The target is PTS sugar transporter subunit IIA from Sporolactobacillus.

Target sequence: MTIQIGFQSSDIYSLSAANQQELFNLLGEELVKRGDVVETFSEAVYNREKQYPTALDMQPVFAGGPNIAIPHTEPRYCKSRKVVVVRLSQPIDFYNMINPKQNLPVQYLFAILNNDPSTQTNILASLMDLFKSDHFLEKLGKAANSNDVYDVLKQYANVVCA

Starting nanobody, numbered sequentially along the chain: EVQLVESGGGLVQPGGSLRLSCAASGRTISGFPVGWFRQAPGQEREFVALILLNDVFTDYSDSAKGRFTISRDNAKNTVYLQMNSLKPEDTGVYFCAARYILREEGLYWGQGTQVTVSS

A model of the two together, with the target as the first chain:
């Protein structure tokens, strides 16, 4: 199975944060430094997550595995088109995207950056294909750091070397 | 823009079955999260079931588990809720809702279909 999303090891982060706001501030600072987002990205993605939650309950896919959120915001806040992967040292509560009253402990973020609204994309379909791939969530749950996450991703998706 | 239309509601006796349909028009809902919700008079709208891509990615409220099955038919751009072993507490207006993740939009709701379970 070929996933159309290319992952670079430099787009995979390990972060420790007490809550969503701290998490998005830390991620946004790093993405600003890399030129991937504008300075107001952190506030924008946090506000959008509060209004339109993005967590996915992965327990039906693999019981005991990590739940995933796919945070994103408007194209004007993004300078690139990529997926940024974040492994959290401890789960952070996010709300379920379809059942917004339900809290989910989220271990991973697959943050979608898309700076061109005219660009056709199947990013969502590719991510869902990745998440349902045999043993993917099991292997992701066993990853101890960002290098482990990258090694898992290489098994299922195209990677881009520097 | 997407339009969602629910159908298949009606009056049924306890223990009976109904199959609800959520037909989408204006754009495909294939590959997008879809949920069923219900609302009894004077009550908050409550979650019943969701489906993400296919039958593998489904979830149910405690009251629906074992009795209801959510499914989709991408060729008909339709999501279904099969309701078996219906009880009076299942009475309410049933709504479907869809989420388009890469759009700056919240949940899109249908108009609802009435389900009444009464002896």
């Amino acid at each position: 199975m070929t996933i159309q999303i290319g992952f670079q090891s430099s787009d995979i982060y390990s972060l420790s944060a007490a809550n969503q706001q701290e998490l998005f501030n830390l991620l946004g600072e790093e993405l600003v430094k890399r030129g991937d987002v504008v300075e107001t990205f952190s506030e924008a993605v946090y506000n959008r997550e509060k209004q339109y939650p993005t967590a996915l309950d992965m327990q039906p896919v693999f019981a005991g595995g990590p739940n995933i959120a796919i945070p994103h915001t408007e194209p004007r806040y993004c300078k690139s088109r990529k997926v940024v992967v974040v492994r959290l040292s401890q789960p952070i509560d996010f709300y379920n995207m379809i059942n917004p009253k339900q809290n989910l402990p989220v271990q991973y973020l697959f943050a979608i950056l898309n700076n061109d609204p005219s660009t056709q994309t199947n990013i969502l379909a590719s991510l869902m294909d990745l998440f349902k791939s045999d043993h993917f969530l099991e292997k992701l749950g066993k990853a101890a750091n960002s290098n482990d996450v990258y090694d898992v991703l290489k098994q299922y998706a195209n990677v881009v070397c520097a | 823009e997407v339009q969602l239309v629910e159908s298949g509601g009606g009056l049924v006796q306890p223990g009976g079955s109904l199959r609800l349909s959520c037909a989408a028009s204006g754009r495909t809902i294939s590959g997008f999260p879809v949920g069923w919700f219900r609302q009894a008079p004077g009550q908050e709208r409550e979650f019943v079931a969701l489906i993400l891509l296919n039958d593998v990615f489904t979830d149910y409220s405690d009251s629906a588990k074992g009795r209801f099955t959510i499914s989709r038919d991408n060729a008909k751009n339709t999501v279904y809720l099969q309701m078996n072993s219906l009880k009076p507490e299942d009475t309410g207006v049933y709504f479907c809702a869809a989420r388009y993740i890469l759009r700056e939009e919240g949940l899109y709701w249908g108009q609802g279909t009435q389900v009444t379970v009464s002896s």

Every structure and outcome here is computed rather than measured.

Which way do the binder edits L52->Y and E104->L shift affinity? Upward, by prediction, and the pair becomes the baseline. In CDR2, tyrosine rests against target L56, which leucine only grazed. In CDR3, L104 removes a negative charge beside target E74 and also reaches R48, H72 and T73. Better packing and less repulsion could both contribute.

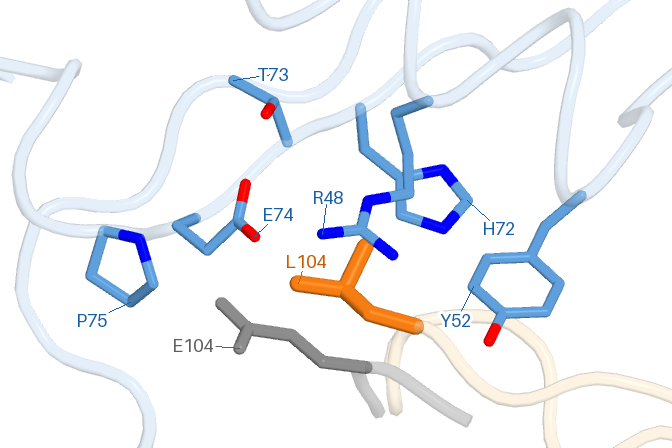
E104->L beside target R48, H72 and E74, with the old side chain gray, the new one orange and target residues blue. Dashes in these pictures mark polar contacts in a single prediction; the discussion ignores those that don't recur across predictions.

If you try L53->Q, I101->F and L102->W, what would you anticipate? A predicted improvement, and all three join the baseline. Q53 in CDR2 stays against target M128 and adds a hydrogen bond to D129. In CDR3, F101 adds target I70 to its contacts, while W102 lies against H72, I112 and Q120. The credit cannot be divided among them.

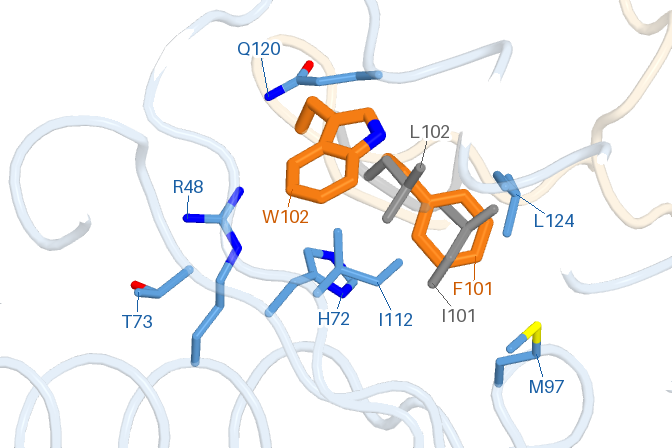
L102->W and I101->F near target H72, M97, I112, Q120 and L124.

Would Y100->D make the binder hold on more firmly? Yes, in the model, so it is carried forward. Neither residue at this CDR3 position touches the target steadily. Elsewhere, binder V56 and F57 gain target K132, while binder E105 loses a salt bridge to R48. The contacts give no clear explanation, and the effect may be indirect.

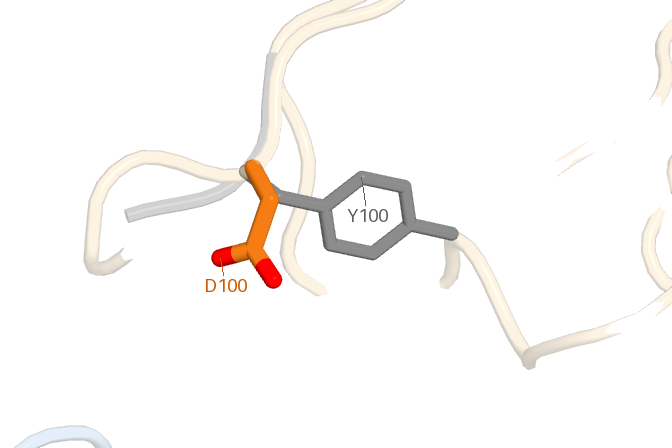
Y100->D, with no target residue close enough to draw.

In which direction does W102->D move affinity? Predicted affinity drops, and the baseline stands. Tryptophan spreads across target H72, I112, Q120, T121 and L124, whereas aspartate only hydrogen-bonds to T121. Those bonds apparently cannot replace a broad ring covering partly greasy surface.

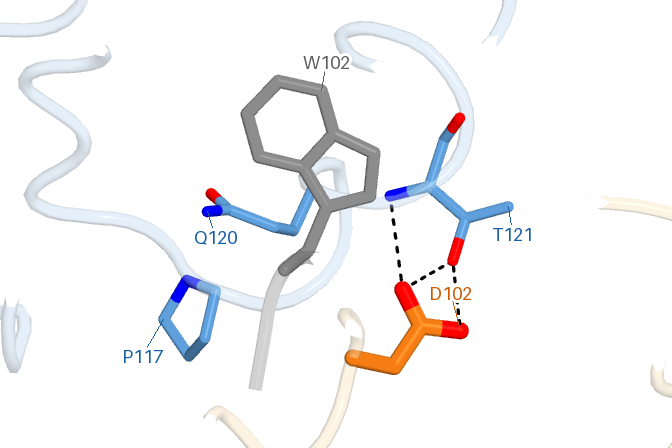
W102->D near target P117, Q120 and T121, with the old binder laid onto the new pose.

What would you expect from Y52->L with W102->L? A large predicted decline, so both are dropped. Binder Y52 touches target L56, M97 and M128 and hydrogen-bonds to N96 and the D57 backbone, but its replacement meets only I98. L102 likewise trades the tryptophan's wide footprint for target I123. Leucine seems a poor substitute for these rings, though the pair does not show which matters more.

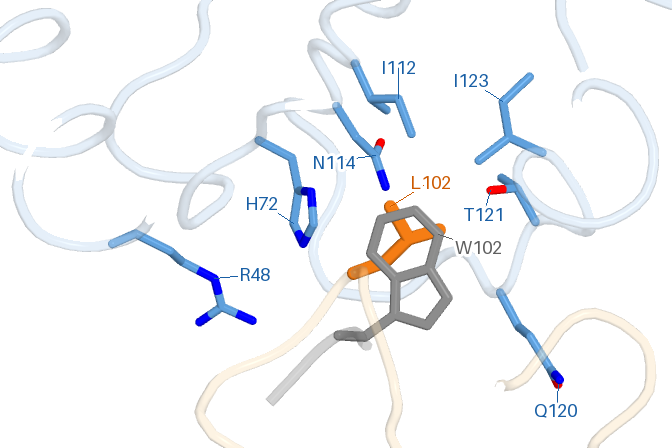
W102->L near target H72, I112, Q120, T121 and I123.

Would L50->D and Y52->R tighten the grip? No, the modelled grip is far weaker, and neither is kept. D50 in CDR2 still touches target I98, now setting a charge against a hydrocarbon side chain. R52 retains target L56 but loses both methionines and the tyrosine's hydrogen bonds. Charges probably suit this greasy patch poorly.

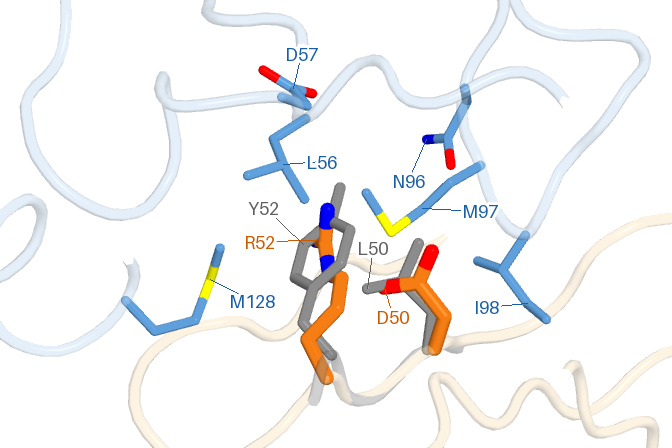
Y52->R and L50->D near target L56, M97, I98 and M128.

Where do P33->W and W102->T send affinity? Sharply down, by prediction, leaving the baseline unchanged. P33 in CDR1 normally nestles against target M97 and I98. Tryptophan may crowd that spot while threonine gives up the broad ring at 102, but the model cannot place this candidate reliably, so its contacts are unknown.

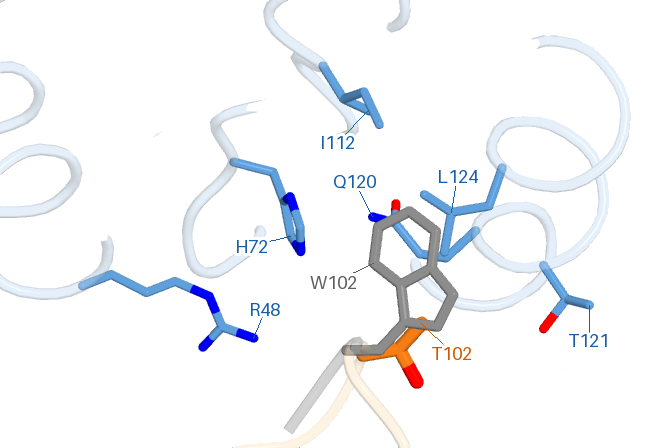
W102->T with target H72, I112, Q120 and L124.

If you make F101->E and L104->H, what happens to binding? It is predicted to decline steeply, and the pair is discarded. E101 forms a salt bridge with target R48 but loses the ring's contacts with T54, I70 and M97. H104 makes a backbone hydrogen bond to target E74 in place of leucine's packing. The whole binder shifts, and the bridge from framework E44 to target K101 breaks, so an attractive new charge pair appears insufficient here.

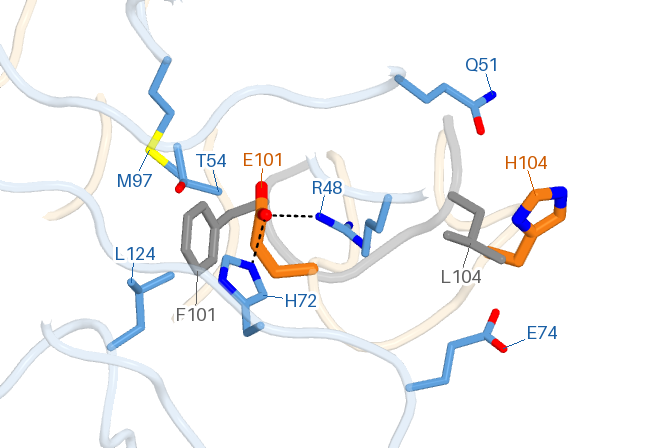
F101->E and L104->H near target R48, T54, H72, E74 and M97.

Would Y52->L alone give a firmer hold? No, the computed hold is much weaker, and tyrosine stays. Leucine touches target L56 but misses M97 and M128 and cannot make the tyrosine's side-chain hydrogen bonds. With the edit isolated, the loss can be pinned on position 52.

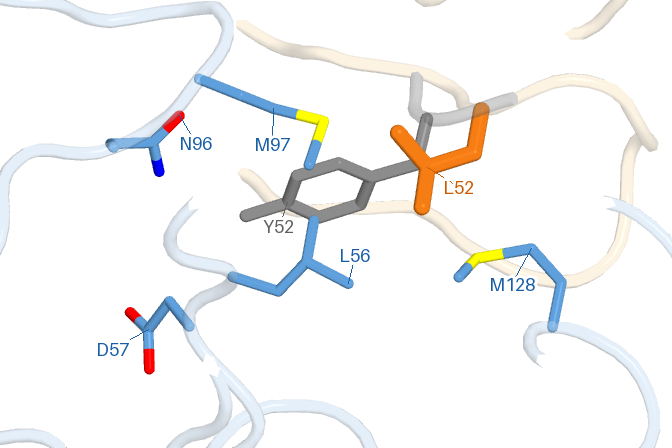
Y52->L near target L56, D57, N96, M97 and M128.

How do P33->F, E105->V and L107->Q shift affinity? Downward in the prediction, so none is retained. F33 reaches target L124 and M128 but leaves I98, while binder Y52 loses L56, N96 and M97, suggesting that the rings compete for space. In CDR3, position 105 only brushes target Y52 either way, and Q107 keeps I98 and P100 while adding a hydrogen bond to the I98 backbone.

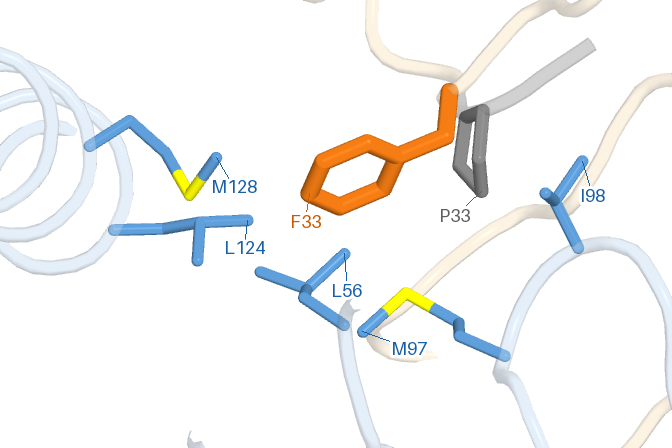
P33->F near target L56, M97, I98, L124 and M128.

What outcome would you anticipate from V56->D and L107->G? A large predicted decline, and the baseline holds. V56 in CDR2 leans against target K132, and L107 covers I98 and P100. Aspartate might pair with the lysine, while glycine removes a side chain and may loosen CDR3. No trustworthy arrangement emerges to check either idea.

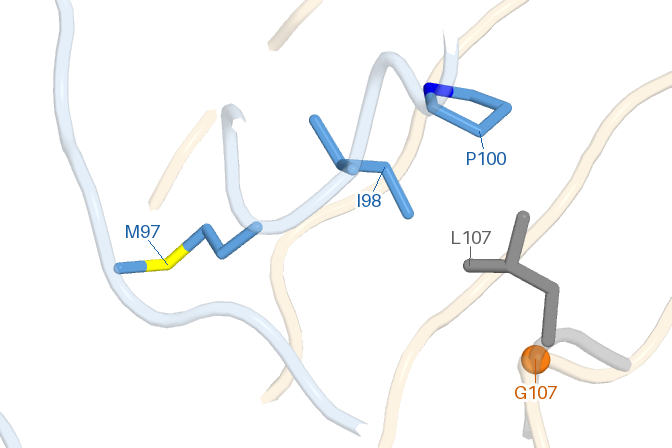
L107->G near target M97, I98 and P100, with the variant laid onto the earlier design's pose.

Would N54->S, W102->L and L104->E strengthen the hold? No, it is predicted to weaken greatly, and all three are set aside. Position 54 in CDR2 hardly meets the target in either form. L102 only skims the surface that tryptophan covered. E104 gains a salt bridge to target R48 but also sits near E74, where repulsion may offset it.

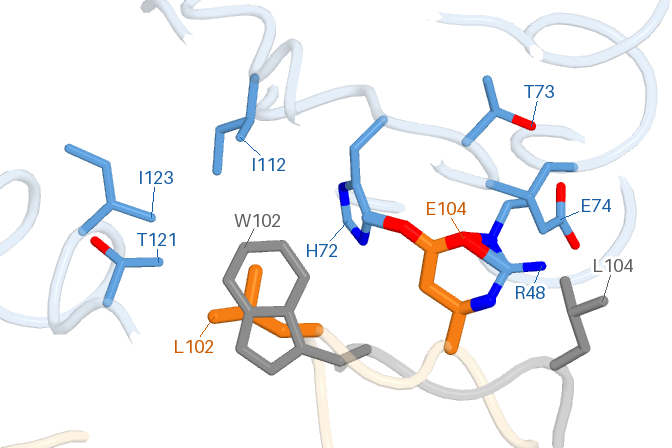
W102->L and L104->E near target R48, H72, E74, I112 and T121.

Which way does affinity go with R99->Y and L104->M? Far down, by prediction, so neither stays. R99 in CDR3 lies against target Y52 and hydrogen-bonds to the backbone of P53 and M97, an arrangement tyrosine is unlikely to copy. L104 touches target R48, Y52 and E74. The candidate's placement is too uncertain to show what either replacement does.

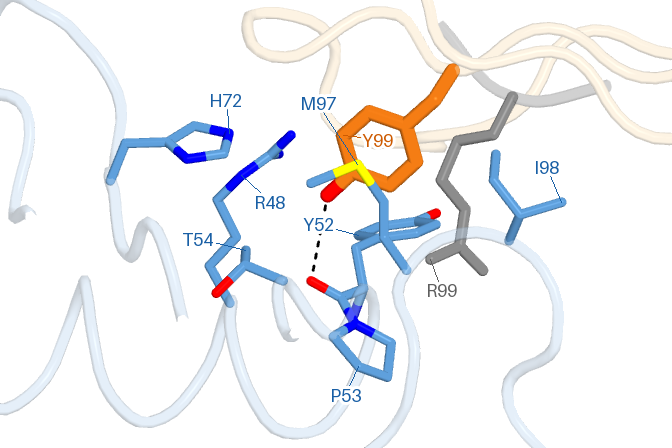
R99->Y with target Y52, P53, T54 and M97.

If you try Y52->F and L104->N, what do you expect? A predicted improvement, and this becomes the baseline. F52 gives up the tyrosine's hydrogen bonds but keeps target L56, M97 and M128 and adds L124, suggesting that the ring matters more than the hydroxyl. N104 stays against target Y52 and hydrogen-bonds to R48 without bringing a negative charge near E74. Either edit, or both, may be responsible.

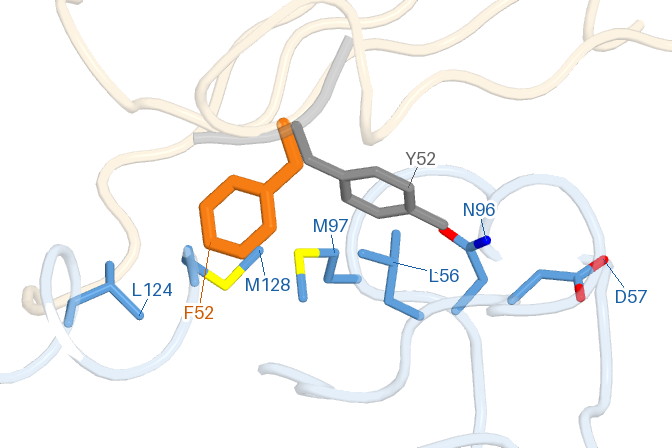
Y52->F near target L56, N96, M97, L124 and M128.

Would F52->A and F57->M make for a firmer grip? No, the modelled grip is weaker, and both rings stay. A52 scarcely reaches target L56. M57, also in CDR2, keeps target M58, V61 and M128 but loses L56, F131 and K132. Lost hydrophobic coverage is the likely cost, though the contacts do not explain why the drop is milder than with Y52->L.

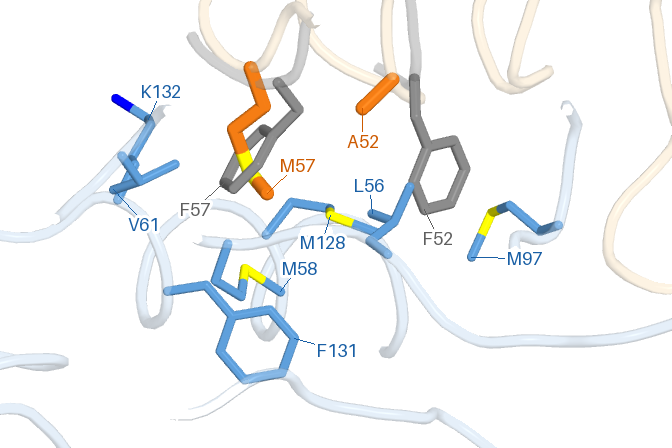
F57->M and F52->A near target L56, M58, V61, M128 and F131.

In which direction does F101->L push affinity? Steeply downward, in the model, so phenylalanine remains. Leucine touches target M97 and L124 but loses the packing with T54, I70 and H72, along with a backbone hydrogen bond to R48. Being hydrophobic seems insufficient, and the site probably favors a broad, flat ring.

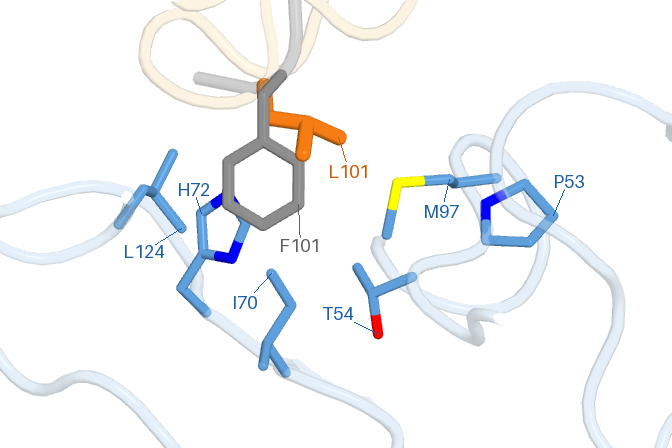
F101->L near target T54, I70, H72, M97 and L124.

What would you anticipate from L50->I? A predicted decline, and the edit is dropped. Both isomers touch target I98, but the binder shifts, pulling P33 off target M97 and I98 and framework F37 off P100. Isoleucine branches closer to the backbone, which may disturb how this face sits.

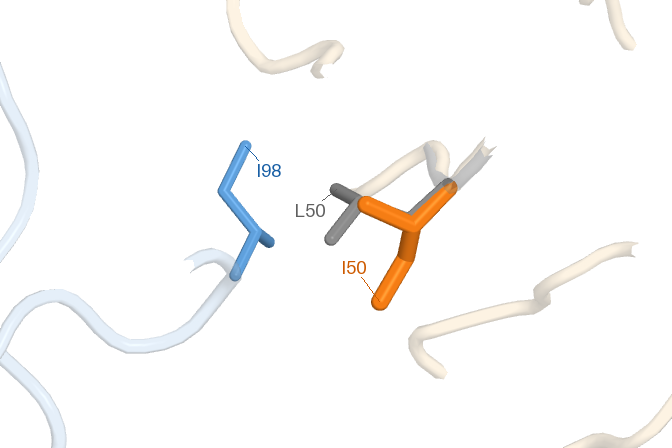
L50->I beside target I98, with the old binder laid onto the new pose.

Would P33->F and N104->T hold the target more firmly? No, far less firmly by prediction, and neither is kept. F33 touches target M97 and I98 as proline did, while T104 keeps target Y52 but loses the hydrogen bonds to it and to R48. Framework F37, E44 and F47 also lose their contacts, so the disturbance seems to spread beyond the edited sites.

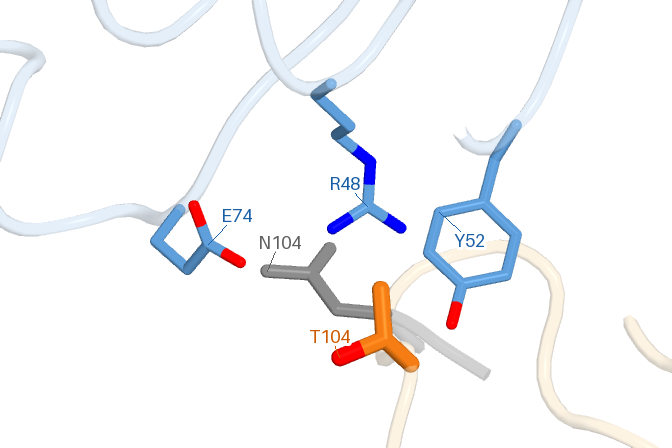
N104->T near target R48, Y52 and E74.

The best design overall carries L52->F, L53->Q, Y100->D, I101->F, L102->W and E104->N. It has a confidently modelled interface and is predicted to bind far better than the start.

Final sequence: EVQLVESGGGLVQPGGSLRLSCAASGRTISGFPVGWFRQAPGQEREFVALIFQNDVFTDYSDSAKGRFTISRDNAKNTVYLQMNSLKPEDTGVYFCAARDFWRNEGLYWGQGTQVTVSS

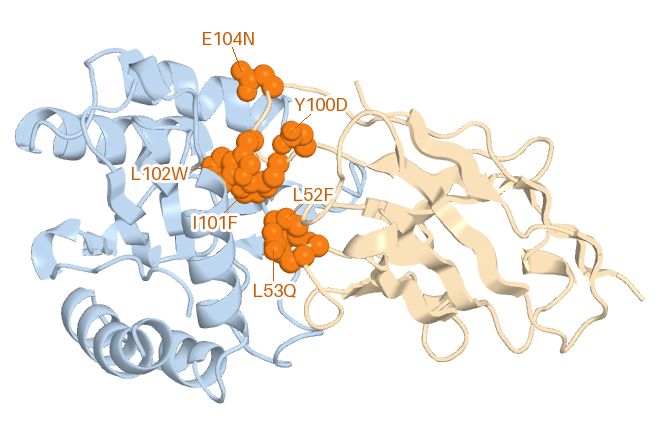
The final complex, with the target pale blue, the binder pale orange and side chains that differ from the start as orange spheres.

The predictions favor aromatic rings on this target's hydrophobic patches. Binder F52 and F57 cover the surface around target L56 and M128, F101 meets I70, H72 and L124, and W102 spreads over H72, I112 and Q120. Single edits support the rings at 52, 101 and 102, while the evidence for 57 comes from a pair.

Around target M97 and I98, the model favors keeping binder P33, L50 and L107, with framework F37, E44 and F47 against target N99 to K101. Polar contacts fit alongside, with binder R99 bonding to the target backbone and a neutral N104 to R48, though neither was edited alone. Aspartate is preferred to tyrosine at binder position 100, for reasons that remain unclear.

The predictions argue against trading the rings for aliphatic or charged side chains, or branching position 50 near the backbone. More tentatively, they disfavor bulk at 33 and an acid at 104, next to target E74.